Researcher: The target is a bacterial transcriptional regulator of the HxlR family: MKRLRKTYGCPVELSLDFVGGKWKTVILAWLKEAPHRYNELRARLPDISDKVLTERLKDLEMLGLITKAQAPGQPGVQLYLLTERGESLRPVLDALYAWGADMAHELKVSVGTPRPRQRRRYRQEEPEPA

The starting nanobody, numbered sequentially along its chain: EVQLVESGGGLVQAGGSLRLSCAASGFSISTGRLYWYRQAPGKEREWVAAIGFRDKLYYADSVKGRFTISRDNSKNTVYLQMNSLKPEDTAVYYCNVIVEDSSGILLAYWGQGTQVTVSS

Modelled complex:
Amino acid sequence: MKRLRKTYGCPVELSLDFVGGKWKTVILAWLKEAPHRYNELRARLPDISDKVLTERLKDLEMLGLITKAQAPGQPGVQLYLLTERGESLRPVLDALYAWGADMAHELKVSVGTPRPRQRRRYRQEEPEPA
Amino acid sequence: EVQLVESGGGLVQAGGSLRLSCAASGFSISTGRLYWYRQAPGKEREWVAAIGFRDKLYYADSVKGRFTISRDNSKNTVYLQMNSLKPEDTAVYYCNVIVEDSSGILLAYWGQGTQVTVSS
């Protein structure tokens, strides 16, 4: 387990030891959505190197935030997934996503290929240019 | 011997309802983490709903308020009740269960999927 300090100046400092840095939080955000194989995570994060991804996954395991599951009958297939401690971060990860999405819109920054919000039938009845 | 089998898919008109079942044999779901996913043609697999730790329920925004995940431990079965179905819900739906065996090893099981088609 990664060593933690016995005291912190404020709770945010402790939180940053867990999720600080770009890659750990983004990995957790994908694992919040689903368990992933290593190569699936790698594909989600095209700019991460194998060395960095491996190191971040090890750090997250040592912090008790993620673990691995085996697929019986499929040797060598392992999925990364959140632990209970990792799942407790879900409200934090959701808030970061929402804030980042708002900021991307405000700053006109392009983010991945977001799943388009499907227009519901009742929403499609709102005025549109015709 | 160990199986996870989805059923209950089919053709339904928009606005209709379906209940998907995911029956497990060879292992117990009572302490498992339970997930439903879906995959439409030409799209990536998308998470839909989950029963996580301490039976907390989670839903994707696209289905919140319309879908309900549940489990029946006596029947060793996971359910997805889908109401107010839309053509956009058309997909193959997959069940995923993650359980801990007696040795503490986490095991992930997947079903074969069941087709849901929503016509307008």
């Amino acid at each position: 387990m990664k060593r933690l300090r016995k005291t912190y100046g404020c709770p945010v400092e402790l939180s940053l030891d867990f999720v600080g840095g770009k890659w750990k939080t983004v990995i957790l955000a994908w694992l919040k959505e689903a368990p992933h194989r290593y190569n699936e995570l790698r594909a989600r994060l095209p700019d991460i190197s194998d060395k960095v991804l491996t190191e971040r996954l090890k750090d997250l395991e040592m912090l008790g935030l993620i673990t691995k599951a085996q697929a019986p009958g499929q040797p060598g297939v392992q999925l990364y997934l959140l632990t209970e401690r990792g799942e407790s971060l879900r409200p934090v990860l959701d808030a970061l996503y929402a804030w980042g999405a708002d900021m991307a819109h405000e700053l006109k920054v392009s983010v991945g290929t977001p799943r388009p919000r499907q227009r519901r039938r009742y929403r499609q009845e709102e005025p549109e240019p015709a | 011997e160990v199986q996870l089998v989805e059923s209950g898919g089919g053709l339904v008109q928009a606005g209709g309802s379906l209940r998907l079942s995911c029956a497990a044999s060879g292992f117990s779901i009572s302490t498992g983490r339970l997930y439903w996913y879906r995959q439409a043609p030409g799209k990536e697999r998308e998470w839909v709903a989950a029963i996580g730790f301490r039976d907390k329920l989670y839903y994707a925004d696209s289905v919140k308020g319309r879908f309900t995940i549940s489990r029946d431990n006596s029947k060793n079965t996971v359910y997805l009740q889908m109401n107010s179905l839309k053509p956009e819900d058309t997909a193959v739906y997959y069940c995923n269960v993650i359980v801990e065996d007696s040795s503490g090893i986490l095991l992930a099981y997947w079903g074969q999927g069941t087709q849901v088609t929503v016509s307008s």

Modeller: Every structure and binding effect here is a prediction, as none of these binders has been made or tested.

Researcher: The binder's R33, in CDR1, lies against the target's L81 and hydrogen-bonds to the backbone of L82. Does R33S tighten or loosen binding?

Modeller: It loosens it greatly, by the look of the prediction, so the starting design remains the incumbent. The mutant has no reliable docked position. Serine is probably too short to do either of arginine's jobs.

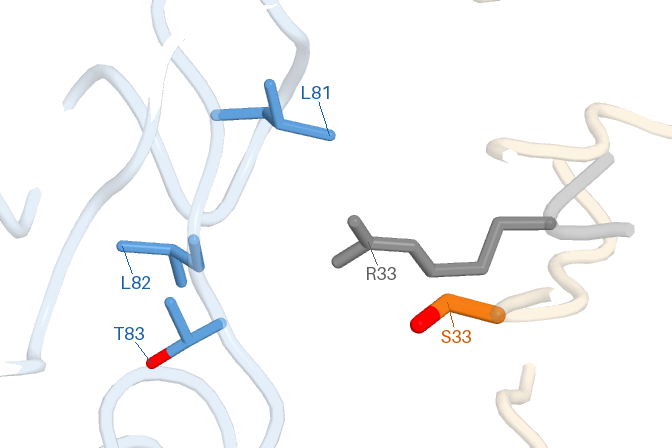
R33S near the target's L81, L82 and T83, with the old side chain gray, the new one orange and target residues blue. Dashes in these pictures mark polar contacts in a single prediction; a bond that most other predictions lack is treated as absent in the text.

Researcher: Is R33N, at that same contact with the target's L81 and L82, a favourable change?

Modeller: No, it is predicted to be unfavourable, and again the placement is uncertain. Asparagine can donate hydrogen bonds, but it lacks arginine's reach and charge, so being polar seems insufficient.

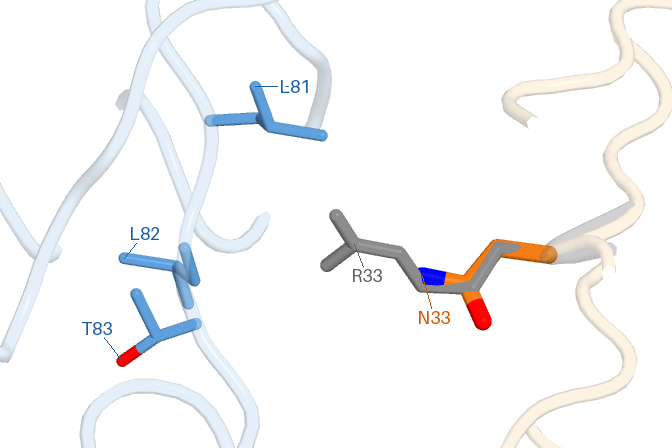
R33N laid onto the earlier design's pose, beside the target's L81, L82 and T83.

Researcher: In CDR3, the binder's I105 rests on the target's Q70. Is I105L a stronger binder than the incumbent?

Modeller: No, the two are predicted to be about equivalent, and I105 stays. The binder shifts, but leucine still meets Q70. This contact apparently accepts either branching pattern in a hydrophobic side chain of this size.

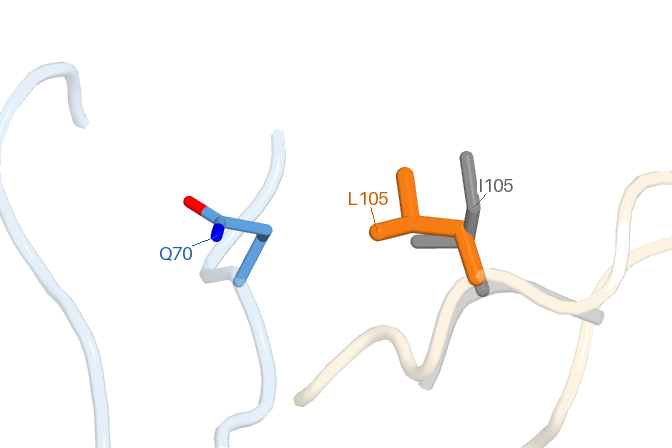
I105L beside the target's Q70.

Researcher: The binder's I98, also in CDR3, touches the target's P35 and L81. What does I98M do to binding?

Modeller: It loosens it in the model, so we keep isoleucine. No dependable pose emerges. Methionine is hydrophobic too, but longer and more flexible, and may fit this nonpolar patch less snugly.

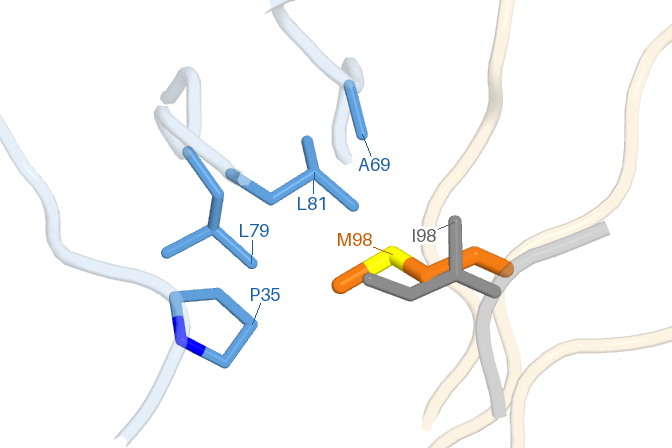
I98M with the target's P35, A69, L79 and L81.

Researcher: The binder's L107 leans on the target's P72. Would L107P be favourable?

Modeller: No, it is computed to be very unfavourable and is dropped. The mutant cannot be placed with confidence. Its neighbours L106 and A108 normally form backbone hydrogen bonds with the target's Q70, and a rigid proline between them could distort that pairing as well as removing the leucine contact.

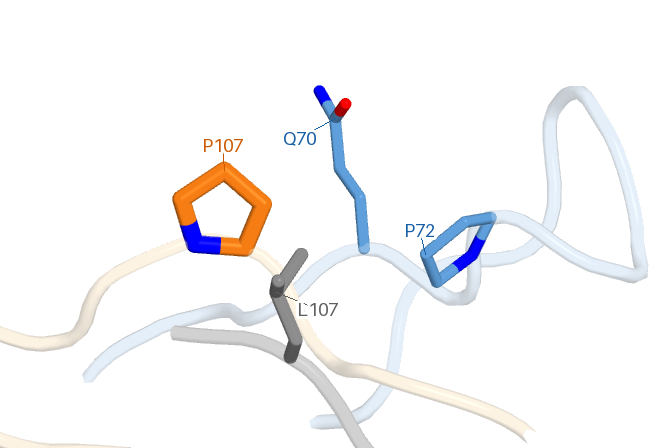
L107P near the target's Q70 and P72.

Researcher: In CDR2, the binder's G52 has no consistent contact, while F53 sits against the target's T83, E84 and E87. Does G52L/F53Q bind more strongly than the incumbent?

Modeller: Yes, it is predicted to be stronger and becomes the incumbent. The pose shifts, with L52 lying against E84 and E87, and Q53 making a backbone hydrogen bond to E84. The binder's Y35 now touches and hydrogen-bonds to E87. Its R33 trades packing on L81 for E84, and its R54 loses a salt bridge to E84.

Leucine may fill space along the glutamates' carbon stems, while glutamine may suit this acidic helix better than an aromatic ring. The mutations arrive together, so neither can be credited alone.

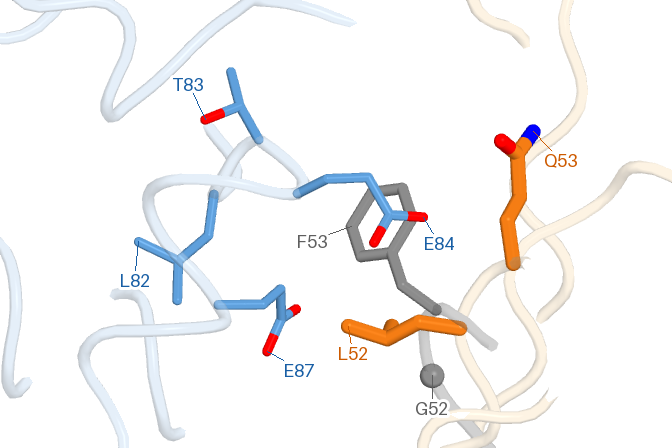
G52L/F53Q with the target's L82, T83, E84 and E87.

Researcher: The binder's R33 now touches the target's E84 and still bonds to the L82 backbone. Is binding tightened or loosened by R33Y?

Modeller: Loosened sharply, the prediction suggests, and arginine stays. There is no trustworthy pose to inspect. Tyrosine has the size that serine and asparagine lack, so the requirement is probably more specific: a long, flexible, positively charged hydrogen-bond donor.

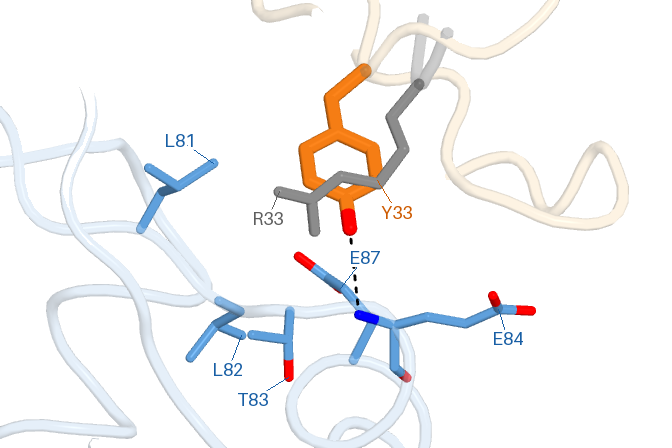
R33Y near the target's L81, L82, T83, E84 and E87.

Researcher: The binder's A108 pairs backbone to backbone with the target's Q70. Is A108T a favourable mutation?

Modeller: It is neutral in the prediction and is not carried forward. Threonine preserves the bond and adds a contact with the target's A71, while the binder's W110 loses touch with the target's P35. The backbone may matter more here than the side chain.

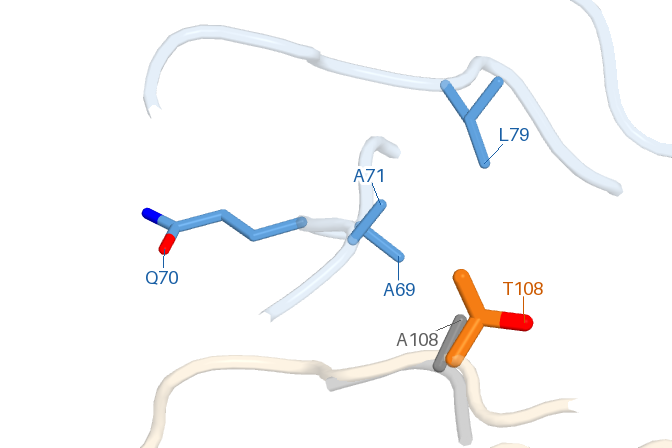
A108T among the target's A69, Q70, A71 and L79.

Researcher: The binder's L106 also pairs with the target's Q70 backbone, and touches A69. Is L106T stronger than the incumbent?

Modeller: Yes, stronger as modelled, so it joins G52L/F53Q in the new incumbent. Threonine keeps both interactions and also meets the target's T67. Beta-branched residues favour an extended backbone, which could steady the pairing with this target strand.

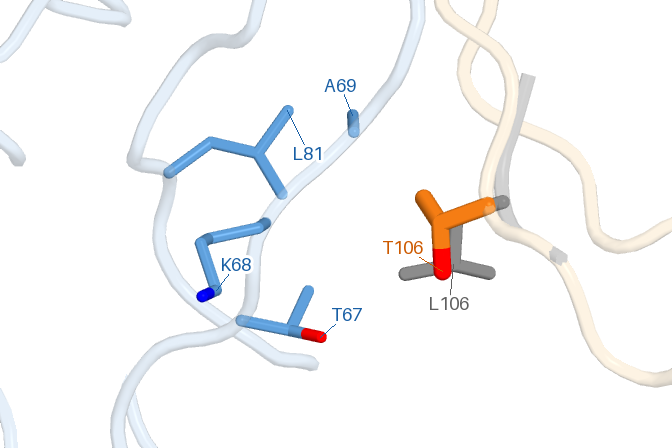
L106T with the target's T67, K68, A69 and L81.

Researcher: In CDR2, the binder's Y58 lies against the target's R90 and P91. Which way does Y58I move binding?

Modeller: It is predicted to tighten it, and this mutant takes over as the incumbent. Isoleucine only grazes the target's E87 and R90, so its own contacts do not explain the gain. Elsewhere, the binder's framework W47 gains a backbone-to-backbone hydrogen bond with the target's E33, while T106 leaves T67. Removing the ring may let the framework settle closer.

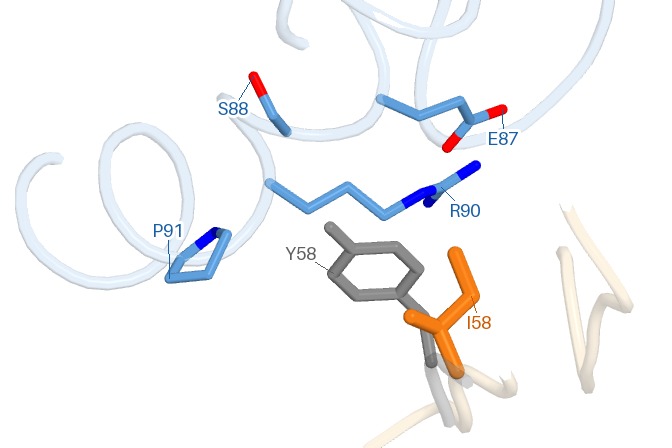
Y58I near the target's E87, S88, R90 and P91.

Researcher: In this incumbent, the binder's R33 bonds to the target's L82 backbone and rests on T83. Is R33Y favourable in this setting?

Modeller: No, it is again predicted to be highly unfavourable, and R33 is retained. The binder moves, and tyrosine lies against the target's E84 without the bond to L82. That supports the inference that packing alone cannot replace arginine's interaction with the backbone.

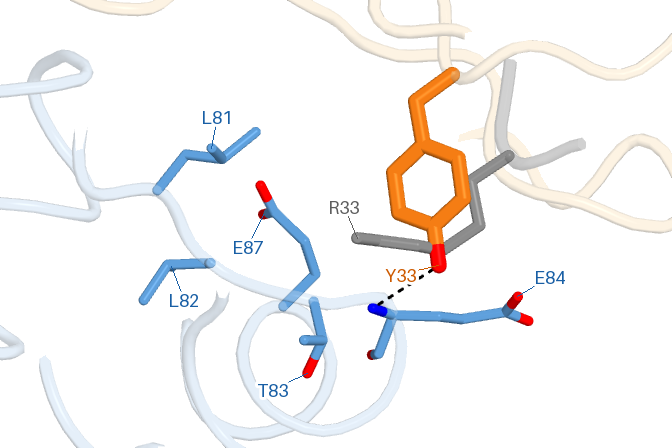
R33Y with the target's L81, L82, T83, E84 and E87.

Researcher: The binder's I58 just brushes the target's E87 and R90. Is I58R a stronger binder?

Modeller: No, it is expected to be weaker, so isoleucine stays. Arginine finds no lasting contact, even with E87 nearby. Its charge may be unwelcome beside R90, and since isoleucine also outdoes tyrosine, a compact side chain may simply fit best.

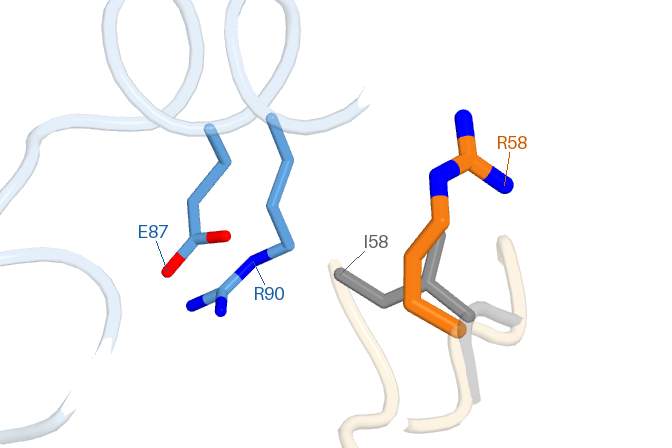
I58R near the target's E87 and R90.

Researcher: The binder's A108 still contributes only its backbone bond to the target's Q70. Does A108F tighten or loosen binding?

Modeller: Seemingly neither, going by the prediction, and the incumbent stands. Phenylalanine keeps the bond and spreads across the target's A69, Q70, A71, V77 and L79, while the binder's L107 moves from P72 to Q70. As with threonine, extra contact brings no clear predicted gain, perhaps because it is offset by packing lost elsewhere.

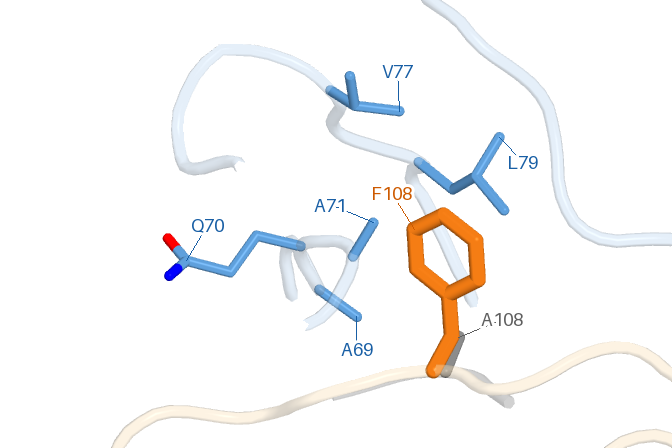
A108F among the target's A69, Q70, A71, V77 and L79.

Researcher: At the end of CDR3, the binder's Y109 lies on the target's P72. Is Y109D a favourable change?

Modeller: No, the model finds it strongly unfavourable, so tyrosine is kept. Aspartate holds no consistent contact and the pose changes. The binder's Y37 leaves the target's P35, and its W47 loses both packing and backbone bonding with the target's E33. Aromatic rings sit well against proline, and a short, charged side chain probably cannot supply that support.

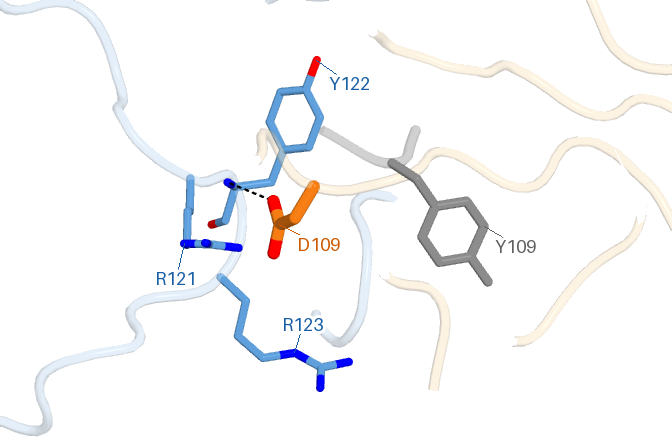
Y109D with the old binder laid onto the new pose, showing the target's R121, Y122 and R123.

Researcher: Given the backbone bond between the binder's A108 and the target's Q70, is A108P stronger than the incumbent?

Modeller: No, it is predicted to be far weaker and is set aside. The binder shifts, proline touches the target's A69, P72 and L81, and the binder's W47 picks up a backbone hydrogen bond to E33, but position 108 no longer bonds to Q70. Proline lacks the backbone NH that alanine, threonine and phenylalanine share, which is the likely cause.

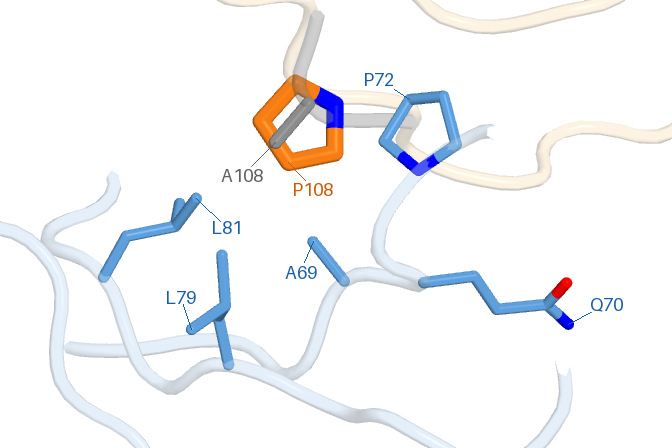
A108P with the target's A69, Q70, P72, L79 and L81.

Researcher: Which design is best overall?

Modeller: G52L/F53Q/Y58I/L106T is predicted to bind far better than the start, with moderate confidence in its interface. Its sequence is: EVQLVESGGGLVQAGGSLRLSCAASGFSISTGRLYWYRQAPGKEREWVAAILQRDKLIYADSVKGRFTISRDNSKNTVYLQMNSLKPEDTAVYYCNVIVEDSSGITLAYWGQGTQVTVSS

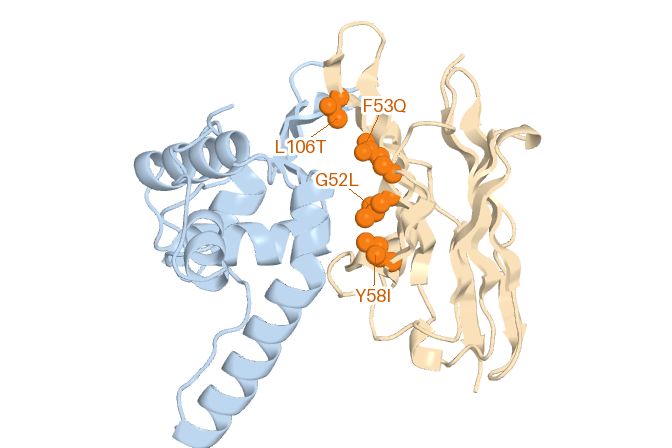
The whole final complex, with the target pale blue, the binder pale orange and side chains that differ from the start as orange spheres.

Researcher: What does this target want from a binder?

Modeller: The predictions favour arginine at binder position 33, reaching the target's L82 backbone, and a CDR3 that pairs with the target's Q70 through the backbones of 106 and 108. Threonine is preferred to leucine at 106, while 108 accepts small or bulky side chains. Around that pairing they favour nonpolar packing: isoleucine at 98 on L81, isoleucine or leucine at 105 on Q70, and L107 and Y109 on P72.

Against the target's E84 and E87, they favour L52 and Q53 together, supported by the binder's Y35, with a compact isoleucine nearby at 58. The binder's Y37, W47 and W110 cover the target's E33 to P35, and its E44 forms a salt bridge with the target's R44, though no mutant probes these positions.

They argue against serine, asparagine or tyrosine at 33, proline at 107 or 108, methionine at 98, arginine at 58 and aspartate at 109. Preserving the backbone hydrogen bonds appears to count for more than simply adding contacts.